# Mutating an antibody Fv against an Okeania IPT/TIG domain-containing protein

The target was an IPT/TIG domain-containing protein from unclassified Okeania.

Target sequence: MMIKYQNKCILSVKKADNLMNVYLNADSGEANGTLFGYSTNGLGAAPPNATVDLVPALQGVGGSGKLSIIGANFSGGGSMEVEIVTDGTSHQVVNENLGVFTSKMWSVDIQKN

Starting Fv, numbered sequentially along each chain: VH: QVQLVQSGAEVKKPGASVKVSCKASGYDMTLYYTHWVRQAPGQGLEYMGWILPIVGHTNYAQKFQGRVTMTRDTSISTVYMEVRRLRSDDTAVYYCATDYEDRNVWGQGTLVTVSS VL: DIVMTQSPSSLSASVGDRVTITCRASQNIGSYLHWYQHEPGKAPKLLIYAASKLQGGVTSRFSGSGSGTDFTLTISTLQPEDFATYYCLQLYTEIPTFGGGTKVDIK

Backbone model:
Amino acid sequence: MMIKYQNKCILSVKKADNLMNVYLNADSGEANGTLFGYSTNGLGAAPPNATVDLVPALQGVGGSGKLSIIGANFSGGGSMEVEIVTDGTSHQVVNENLGVFTSKMWSVDIQKN
Amino acid sequence: QVQLVQSGAEVKKPGASVKVSCKASGYDMTLYYTHWVRQAPGQGLEYMGWILPIVGHTNYAQKFQGRVTMTRDTSISTVYMEVRRLRSDDTAVYYCATDYEDRNVWGQGTLVTVSS
Amino acid sequence: DIVMTQSPSSLSASVGDRVTITCRASQNIGSYLHWYQHEPGKAPKLLIYAASKLQGGVTSRFSGSGSGTDFTLTISTLQPEDFATYYCLQLYTEIPTFGGGTKVDIK
Repeated sequence: MMIKYQNKCILSVKKADNLMNVYLNADSGEANGTLFGYSTNGLGAAPPNATVDLVPALQGVGGSGKLSIIGANFSGGGSMEVEIVTDGTSHQVVNENLGVFTSKMWSVDIQKN
Repeated sequence: QVQLVQSGAEVKKPGASVKVSCKASGYDMTLYYTHWVRQAPGQGLEYMGWILPIVGHTNYAQKFQGRVTMTRDTSISTVYMEVRRLRSDDTAVYYCATDYEDRNVWGQGTLVTVSS
Repeated sequence: DIVMTQSPSSLSASVGDRVTITCRASQNIGSYLHWYQHEPGKAPKLLIYAASKLQGGVTSRFSGSGSGTDFTLTISTLQPEDFATYYCLQLYTEIPTFGGGTKVDIK
């Protein structure tokens, strides 16, 4: 998936049950550290409804990069929902449930106009 | 063929440590949970804990907190389970297991004997 | 940790018998329960996942039912290869837990 932005690029993590890590790789290859990390403290629901402005991290890697989203479930539930909001447009990049004791990685290419 | 191959049997004295390896082949183990289960002689199955290698995240059953450590070396497709401060009641067959797609896959088991 | 209480702990049965094994969870676990068959010297074998779903390659003589706290494994017509110990496993919480097992012996 390719997403283009001009001025606004916001990661919106609506659901992350039980664990979600998000990091950005430069087009040159090396990761720019963890941009978002969440894990439940125990028995349940994690309503992150969290947002992260991606522009500072994208500027640090030259304006474009690959976003890696790792989700994992180790209890009941397993709902994962992530959007990226750019310049008045919302892009759904994750919307699924993971089975118990499963994990998945989603990749999103982000490019500055 | 998807397979988990464990290290060989070990004999240890009380107070020592043991580290059992579990090598995966036929799939990318970094994206799958590896579970550890043991069975002492004459006893039922006992769940020990799990590791998710891609992030190195682990969790241990309460009974094993503080004595068990699970690690991975993804370059050789291997996870490890270490039990410290061994006691005679840690004598058991130790299994690693995973669920790969629709398959429930188990290692062959590793007998650890703790005796004075 | 969730306690799984399995009953009976052992039973004797003949080939052809219908066998019923129960498992009770200390709290509601939905349908996050597996049933395993285990023979000494072999790795455990998954029979039923998600309380009632038959694992691929497993004979339809095995069936599972229940949700919440009370679960049942049924062997409709016991065969010679079914003499083993059976375990339930809950996977609802962060740490799975096994039941104590039910040994099915030849009568």

All structures and outcomes here were computed rather than measured.

## Candidate 1

The predicted result of heavy Leu31→Val + light Leu91→Asp + light Glu94→Asp was a setback. In the parent sequence, the heavy Leu31 backbone hydrogen-bonded to target Ser103, while light Leu91 and Glu94 lay against target Phe101 and Phe74, respectively. The variant could not be placed reliably. A carboxylate beside Phe101 may have been costly to bury, but that mutation was not isolated.

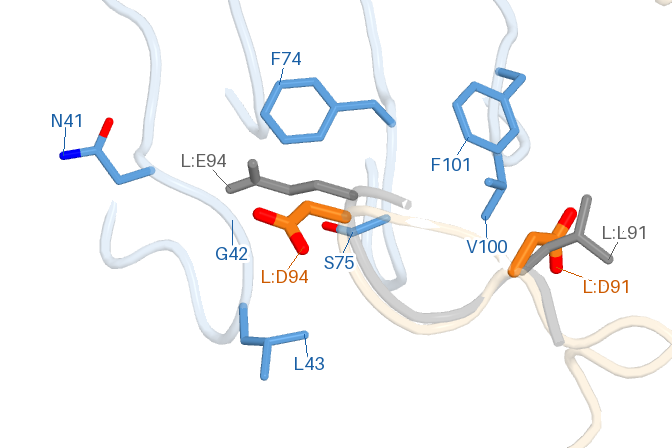
Light Glu94→Asp + light Leu91→Asp near target Phe74 and Phe101, with old side chains gray, new ones orange and target residues blue. Only one of the repeated predictions is pictured each time, with dashes for its possible hydrogen bonds; some don't hold up in repeat predictions, and the text doesn't count them.

## Candidate 2

Computationally, heavy Tyr33→Phe + light Tyr92→Leu + light Pro96→Val bound better than the parent sequence and replaced it. Losing the hydroxyl at heavy 33, in CDR-H1, removed a hydrogen bond to the target Asn73 backbone, but the ring stayed against target Phe74, Phe101 and Thr102 and also reached Ala72. In CDR-L3, light Leu92 kept the main-chain hydrogen bond with target Gly76, and light Val96 still met target Phe101. No single mutation could be credited.

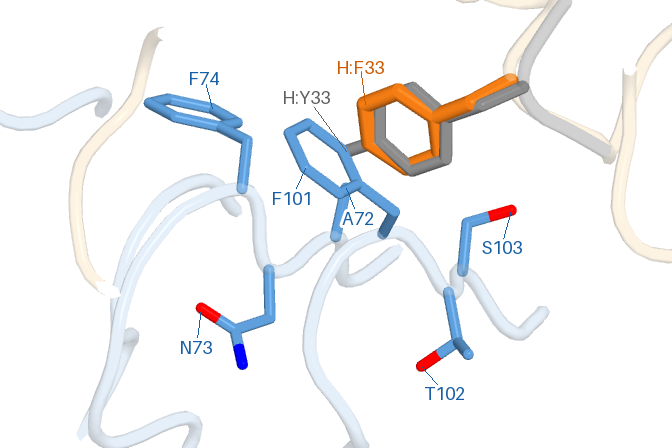
Heavy Tyr33→Phe among target Ala72, Asn73, Phe74, Phe101 and Thr102.

## Candidate 3

With heavy Thr34→Ile + heavy Gly56→Asp, the Fv was predicted to bind more strongly, and both mutations were carried forward. Neither position touched the target consistently, before or after, although neighbouring heavy Val55 picked up target Ile70. Any benefit was presumably indirect, perhaps through the conformation of CDR-H1 or CDR-H2.

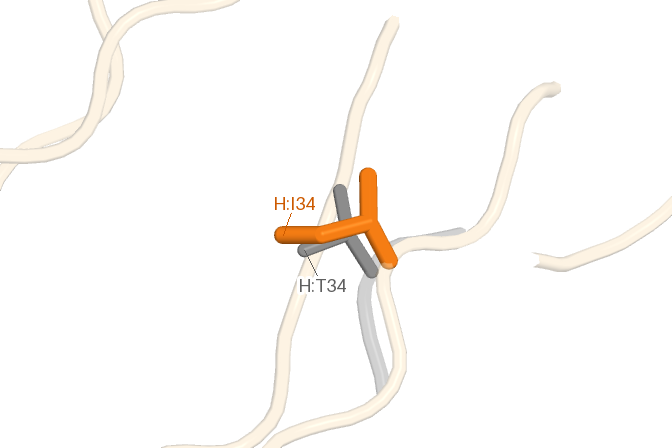
Heavy Thr34→Ile, with no target residue near enough to draw.

## Candidate 4

Under heavy Phe33→Met, the modelled interaction was strongly disfavoured. Methionine still reached target Phe74 and Phe101 but gave up Ala72 and Thr102, and a new contact between heavy Leu52 and target Phe74 did not compensate. This single mutation suggested that hydrophobicity was not enough: a flat, rigid ring probably fitted against the target's aromatics better than a flexible chain.

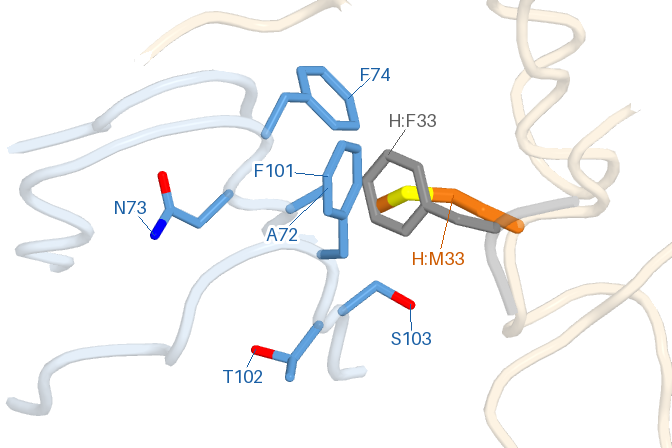
Heavy Phe33→Met beside target Ala72, Phe74, Phe101 and Thr102.

## Candidate 5

For heavy Phe33→Asn + heavy Val55→Phe + light Leu91→Pro, the prediction was a large setback. The parent sequence had heavy Phe33 against the target's aromatic pair, heavy Val55 against target Leu19 and Ile70, and light Leu91 against target Val100. No trustworthy binding mode emerged for the variant. Losing the ring was a likely cause, though crowding at heavy 55 or a proline-distorted CDR-L3 could have contributed.

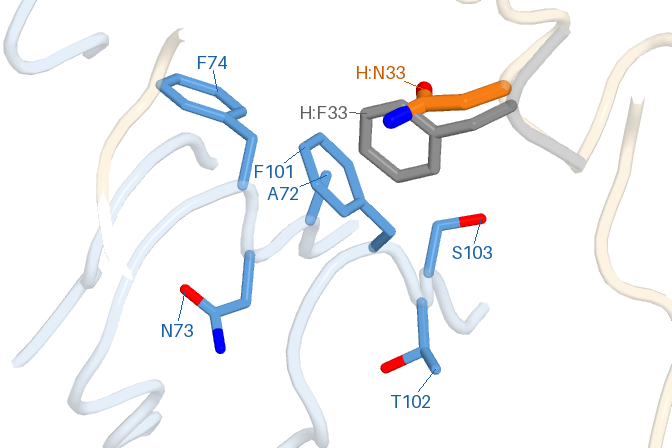
Heavy Phe33→Asn, superposed on the parent sequence's pose, near target Phe74 and Phe101.

## Candidate 6

In the calculations, heavy Phe33→Thr + heavy His35→Phe + light Leu92→Ser bound far less favourably than the parent sequence. Heavy Phe33 and His35 had both touched target Phe101, and light Leu92 had bonded to target Gly76 through its backbone. The new complex was too uncertain to read, but a ring at heavy 35 evidently did not rescue a combination lacking one at heavy 33.

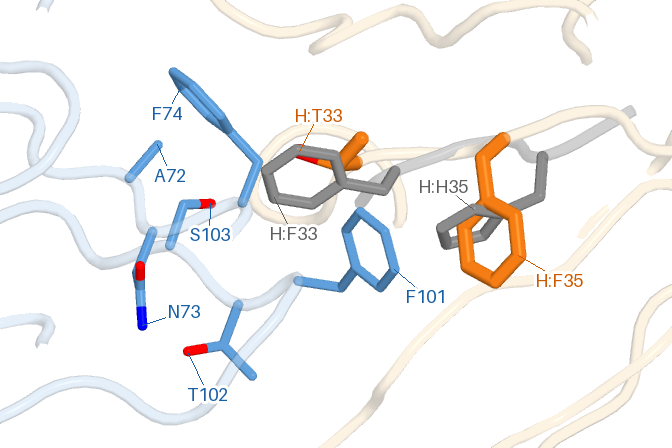
Heavy Phe33→Thr + heavy His35→Phe near target Phe74, Phe101 and Thr102.

## Candidate 7

An Fv carrying heavy His35→Lys + heavy Leu52→Phe was expected to bind less strongly. Lysine kept the contact with target Phe101, and the larger residue at heavy 52 extended from target Ser103 to Leu19, Ile70 and Ala72. However, heavy Phe33 traded target Thr102 for Asn73, and heavy Val55 lost target Ile70. The new ring may have displaced its neighbours, or the lysine's charge may have suited a nonpolar site poorly.

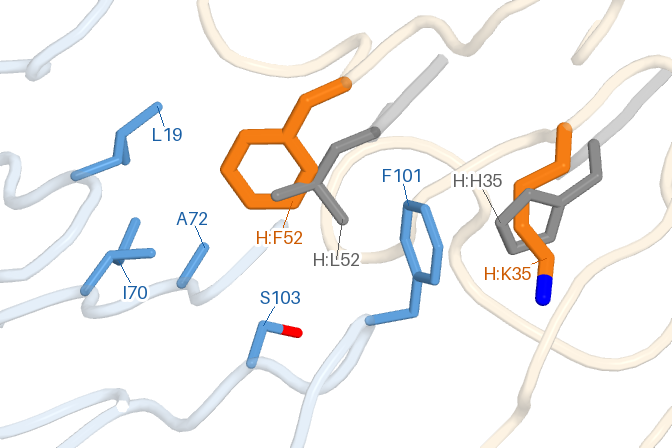
Heavy Leu52→Phe + heavy His35→Lys with target Leu19, Ile70, Ala72, Phe101 and Ser103.

## Candidate 8

Heavy Leu31→His + heavy His57→Thr + light Glu94→Thr disfavoured the predicted interaction. Heavy His31 kept the backbone bond to target Ser103 and added Met105. Heavy Thr57 retained target Leu19 but lost Phe74 and a hydrogen bond to Asn41. Light Thr94 touched target Asn41 and Phe74 but lacked the glutamate's hydrogen bond to Asn41. The threonines were plausibly too short to maintain those polar links.

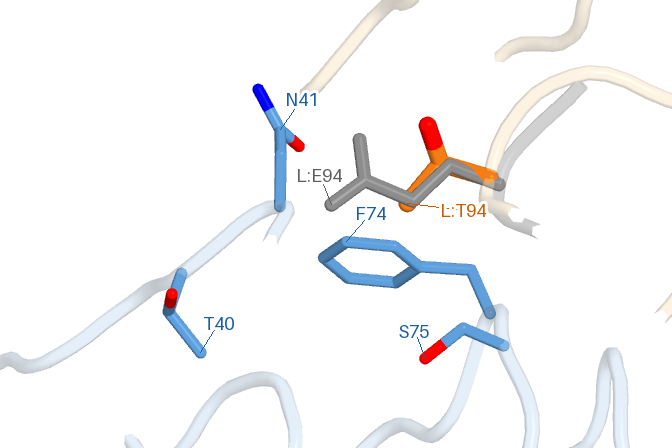
Light Glu94→Thr beside target Asn41 and Phe74.

## Candidate 9

The computed verdict on heavy Phe33→Leu + heavy Leu52→Glu + light Leu92→Met was a large setback. Without a dependable pose, the fate of the old contacts, including heavy Leu52 with target Ser103 and light Leu92 with target Gly76, was unknown. The result fitted a need for an aromatic residue at heavy 33, although the new charge at heavy 52 was also suspect.

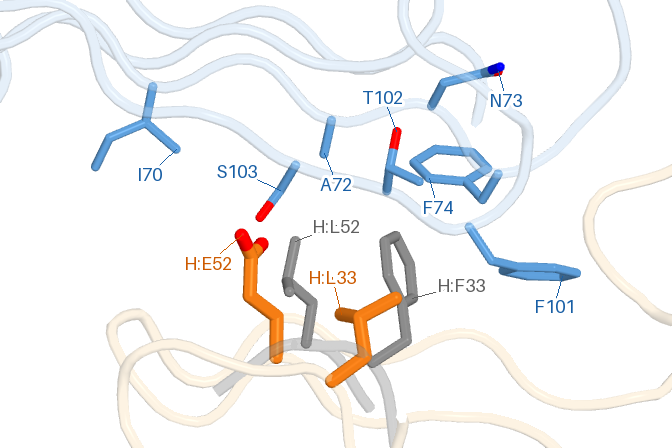
Heavy Phe33→Leu + heavy Leu52→Glu, superposed on the parent sequence's pose, near target Ile70, Phe74, Phe101 and Ser103.

## Candidate 10

Computationally, light Val96→Pro bound more favourably than the parent sequence, and this reversion was kept. Both residues rested against target Phe101, so the contacts did not explain the gain; proline may have stiffened CDR-L3 in a useful shape. The valine had probably been a passenger in candidate 2, carried by the accompanying mutations.

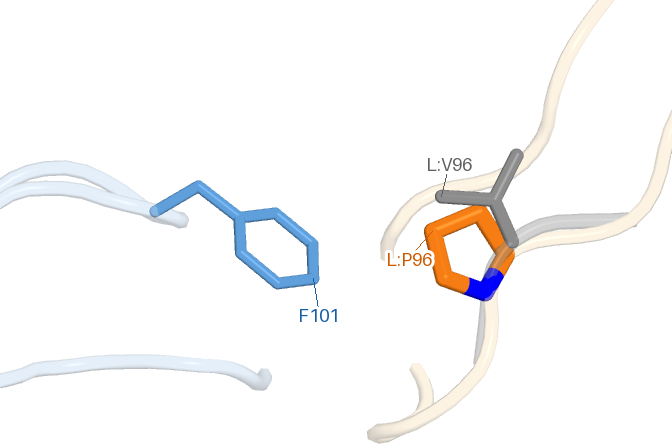
Light Val96→Pro beside target Phe101.

## Candidate 11

Introducing heavy Leu31→Val + heavy Asn59→Lys + light Leu91→Asn weakened predicted binding. Heavy Leu31 by now touched target Met105, and valine lost that contact while keeping the backbone bond to Ser103. Heavy 59 made no lasting contact either way. Light Asn91 met target Val100 as well as Phe101, but put an amide against a nonpolar surface. Either that mismatch or the shorter residue at heavy 31 could have been responsible.

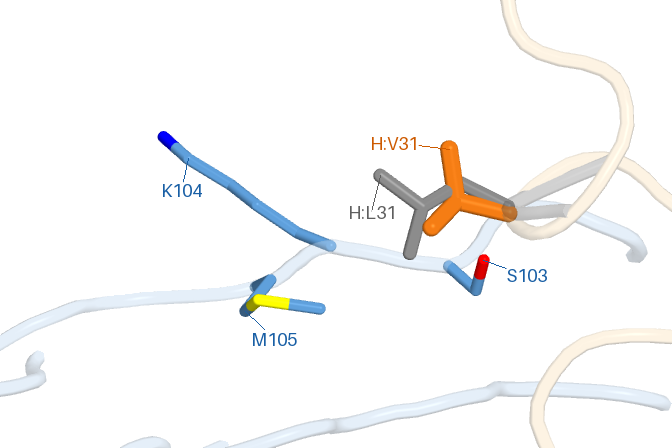
Heavy Leu31→Val near target Ser103, Lys104 and Met105.

## Candidate 12

With the reversions heavy Phe33→Tyr + heavy Ile34→Thr + light Leu92→Tyr, the modelled interaction was greatly disfavoured. Heavy Tyr33 regained its hydrogen bond to the target Asn73 backbone and light Tyr92 reached target Leu43, while heavy Leu31 lost target Met105. Heavy 34 still had no stable contact. The hydrogen bond may not have repaid the cost of desolvating the hydroxyl, but the three effects could not be separated.

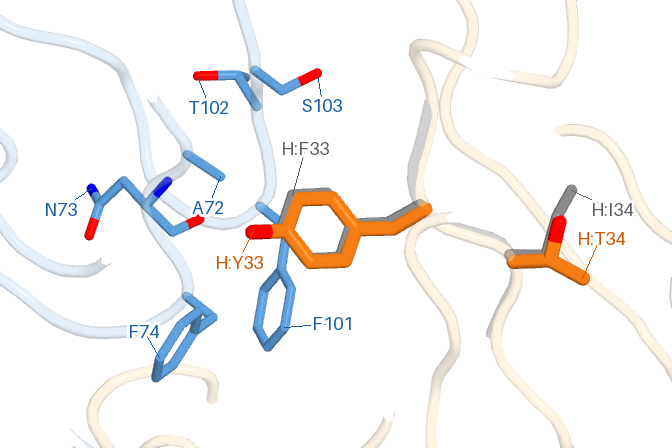
Heavy Phe33→Tyr + heavy Ile34→Thr near target Asn73, Phe74 and Phe101.

## Candidate 13

Light Leu92→Asn came out as a neutral change in the prediction, and the parent sequence stood. The hydrogen bond with target Gly76 survived, as one between main chains readily can. Light Glu94 lost its bond to the target Gly42 backbone at no evident cost.

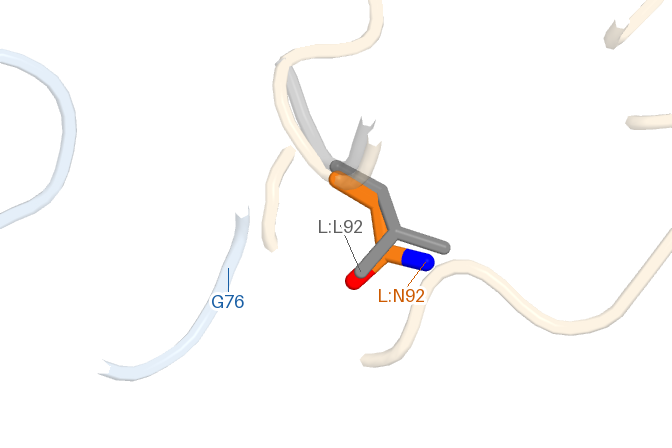
Light Leu92→Asn beside target Gly76.

## Candidate 14

In the model, light Leu92→His bound comparably to the parent sequence and was not adopted. The backbone link to target Gly76 again persisted. With leucine, asparagine and histidine behaving alike, this position seemed to work mainly through its main chain.

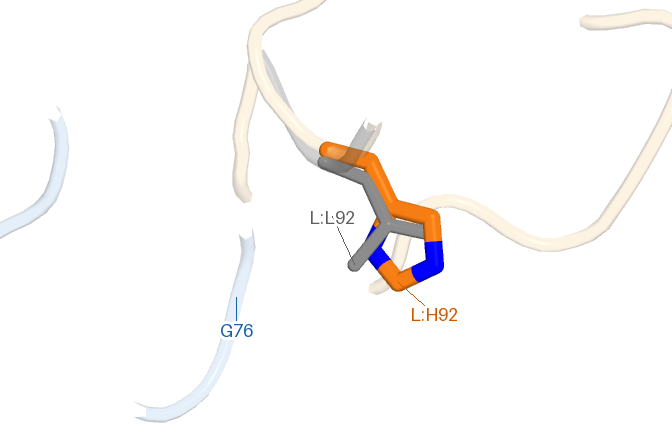
Light Leu92→His beside target Gly76.

## Candidate 15

After heavy Leu31→Gln + light Thr93→Ile, the Fv was predicted to bind less strongly. Glutamine preserved the backbone bond to target Ser103 but lost Met105. Light 93 remained peripheral, grazing target Leu43 in place of Phe101, alongside Phe74 and Ser75, and light Glu94 gained a backbone hydrogen bond to target Ser75. As in candidate 11, losing Met105 was a possible cause.

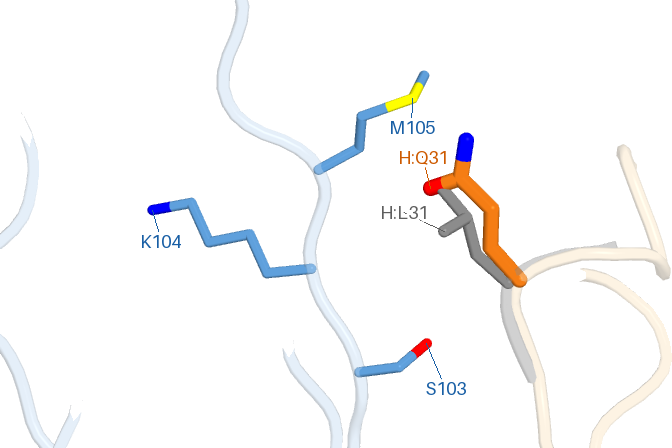
Heavy Leu31→Gln near target Ser103 and Met105.

## Candidate 16

Under light Thr93→Val, the computed interaction was essentially unaffected, and threonine stayed. Like the isoleucine before it, valine only brushed target Leu43, Phe74 and Ser75. The threonine hydroxyl thus appeared dispensable, which pointed tentatively to heavy Gln31 as the liability in candidate 15.

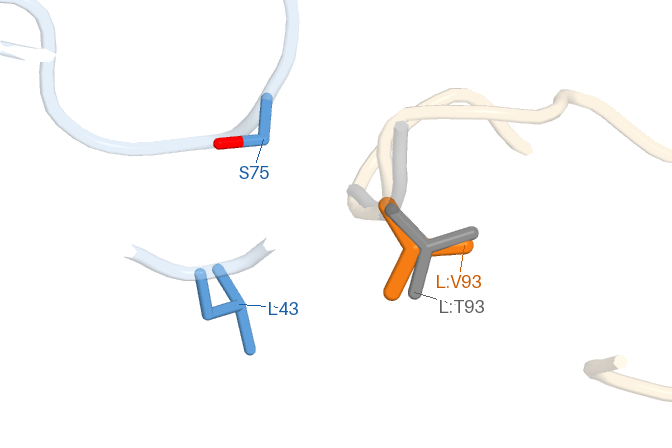
Light Thr93→Val near target Leu43 and Ser75.

## Candidate 17

The predicted net effect of heavy Leu31→Met + heavy Asn59→Trp + light Thr93→Ser was neutral, and none was retained. Methionine kept the backbone bond and lay along target Ser103, Lys104 and Met105, apparently a reasonable stand-in for leucine. Even tryptophan found no steady partner from heavy 59. Light Ser93 skimmed target Phe74 and Ser75, and light Glu94 lost its bond to target Gly42.

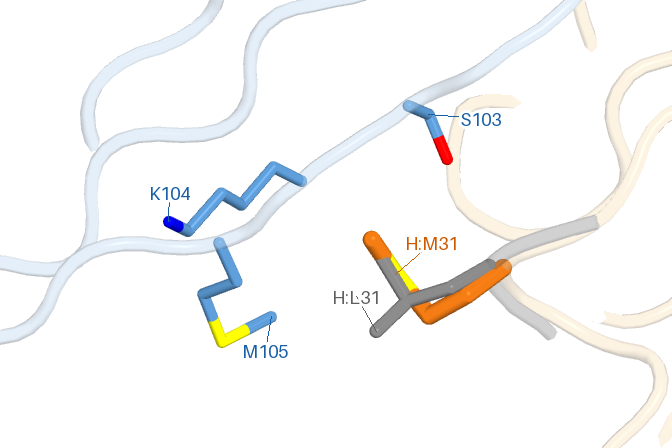
Heavy Leu31→Met alongside target Ser103, Lys104 and Met105.

## Candidate 18

Computationally, light Thr93→Ser + light Glu94→Lys bound about as well as the parent sequence, which was kept. Serine remained marginal. Lysine stayed against target Asn41 and Phe74 but lost Gly42 and its hydrogen bond, while light Leu92 gained a backbone bond to target Ser75. Tolerance of the charge reversal suggested that length mattered more than charge at light 94.

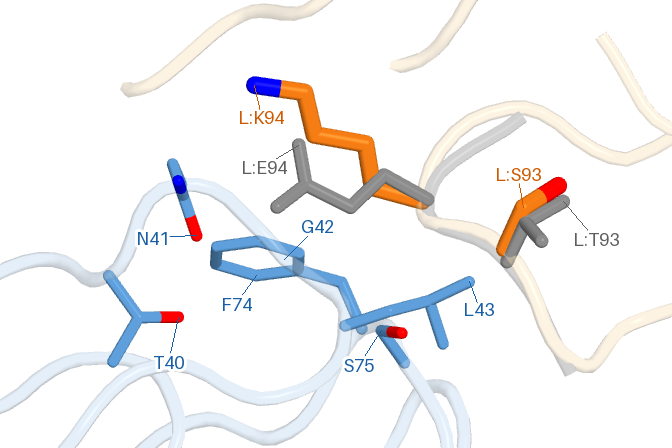
Light Glu94→Lys + light Thr93→Ser near target Asn41, Gly42, Phe74 and Ser75.

## The resulting design and the target's preferences

The best design was candidate 10, carrying heavy Tyr33→Phe + heavy Thr34→Ile + heavy Gly56→Asp + light Tyr92→Leu. It was predicted to bind far better than the starting Fv, with a confidently modelled interface.

Final sequence: VH: QVQLVQSGAEVKKPGASVKVSCKASGYDMTLYFIHWVRQAPGQGLEYMGWILPIVDHTNYAQKFQGRVTMTRDTSISTVYMEVRRLRSDDTAVYYCATDYEDRNVWGQGTLVTVSS VL: DIVMTQSPSSLSASVGDRVTITCRASQNIGSYLHWYQHEPGKAPKLLIYAASKLQGGVTSRFSGSGSGTDFTLTISTLQPEDFATYYCLQLLTEIPTFGGGTKVDIK

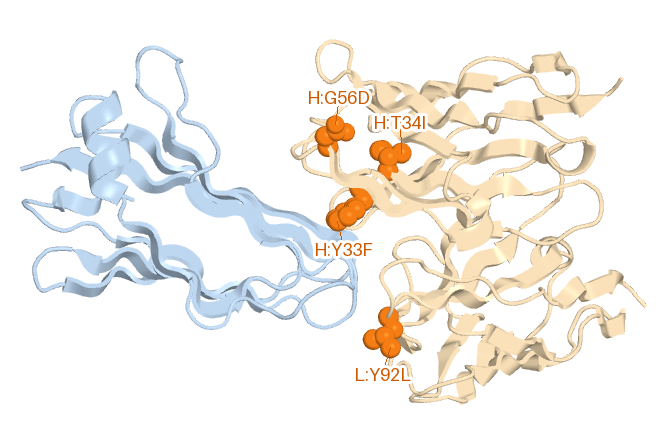
The whole final complex, with the target pale blue, the binder pale orange and side chains that differ from the start as orange spheres.

The predictions favoured a largely nonpolar cradle around target Phe74 and Phe101, built from heavy Phe33, His35, Trp50 and His57 with light Leu91 and Pro96. Single mutations supported phenylalanine over methionine at heavy 33 and proline over valine at light 96. Alongside, the aliphatic heavy Leu52, Ile54 and Val55 covered target Ser103, Ile70, Leu19 and Asn21. Heavy Ile34 and Asp56 helped as a pair, apparently indirectly.

At the rim, backbone hydrogen bonds joined heavy 31 to target Ser103 and light 92 to target Gly76. The models leaned towards leucine or methionine at heavy 31, reaching target Met105, and a long side chain of either charge at light 94, against target Asn41 and Phe74. Light 92 and 93 accepted several residues.

The clearest thing to avoid was replacing heavy Phe33, since every candidate that did so was predicted to bind far worse. Less certainly, because the mutations came in groups, the predictions argued against polar residues or proline at light 91, short residues at light 94 or heavy 57, and added charge or bulk at heavy 35 and 52. Extra contacts or hydrogen bonds alone did not guarantee a better predicted binder.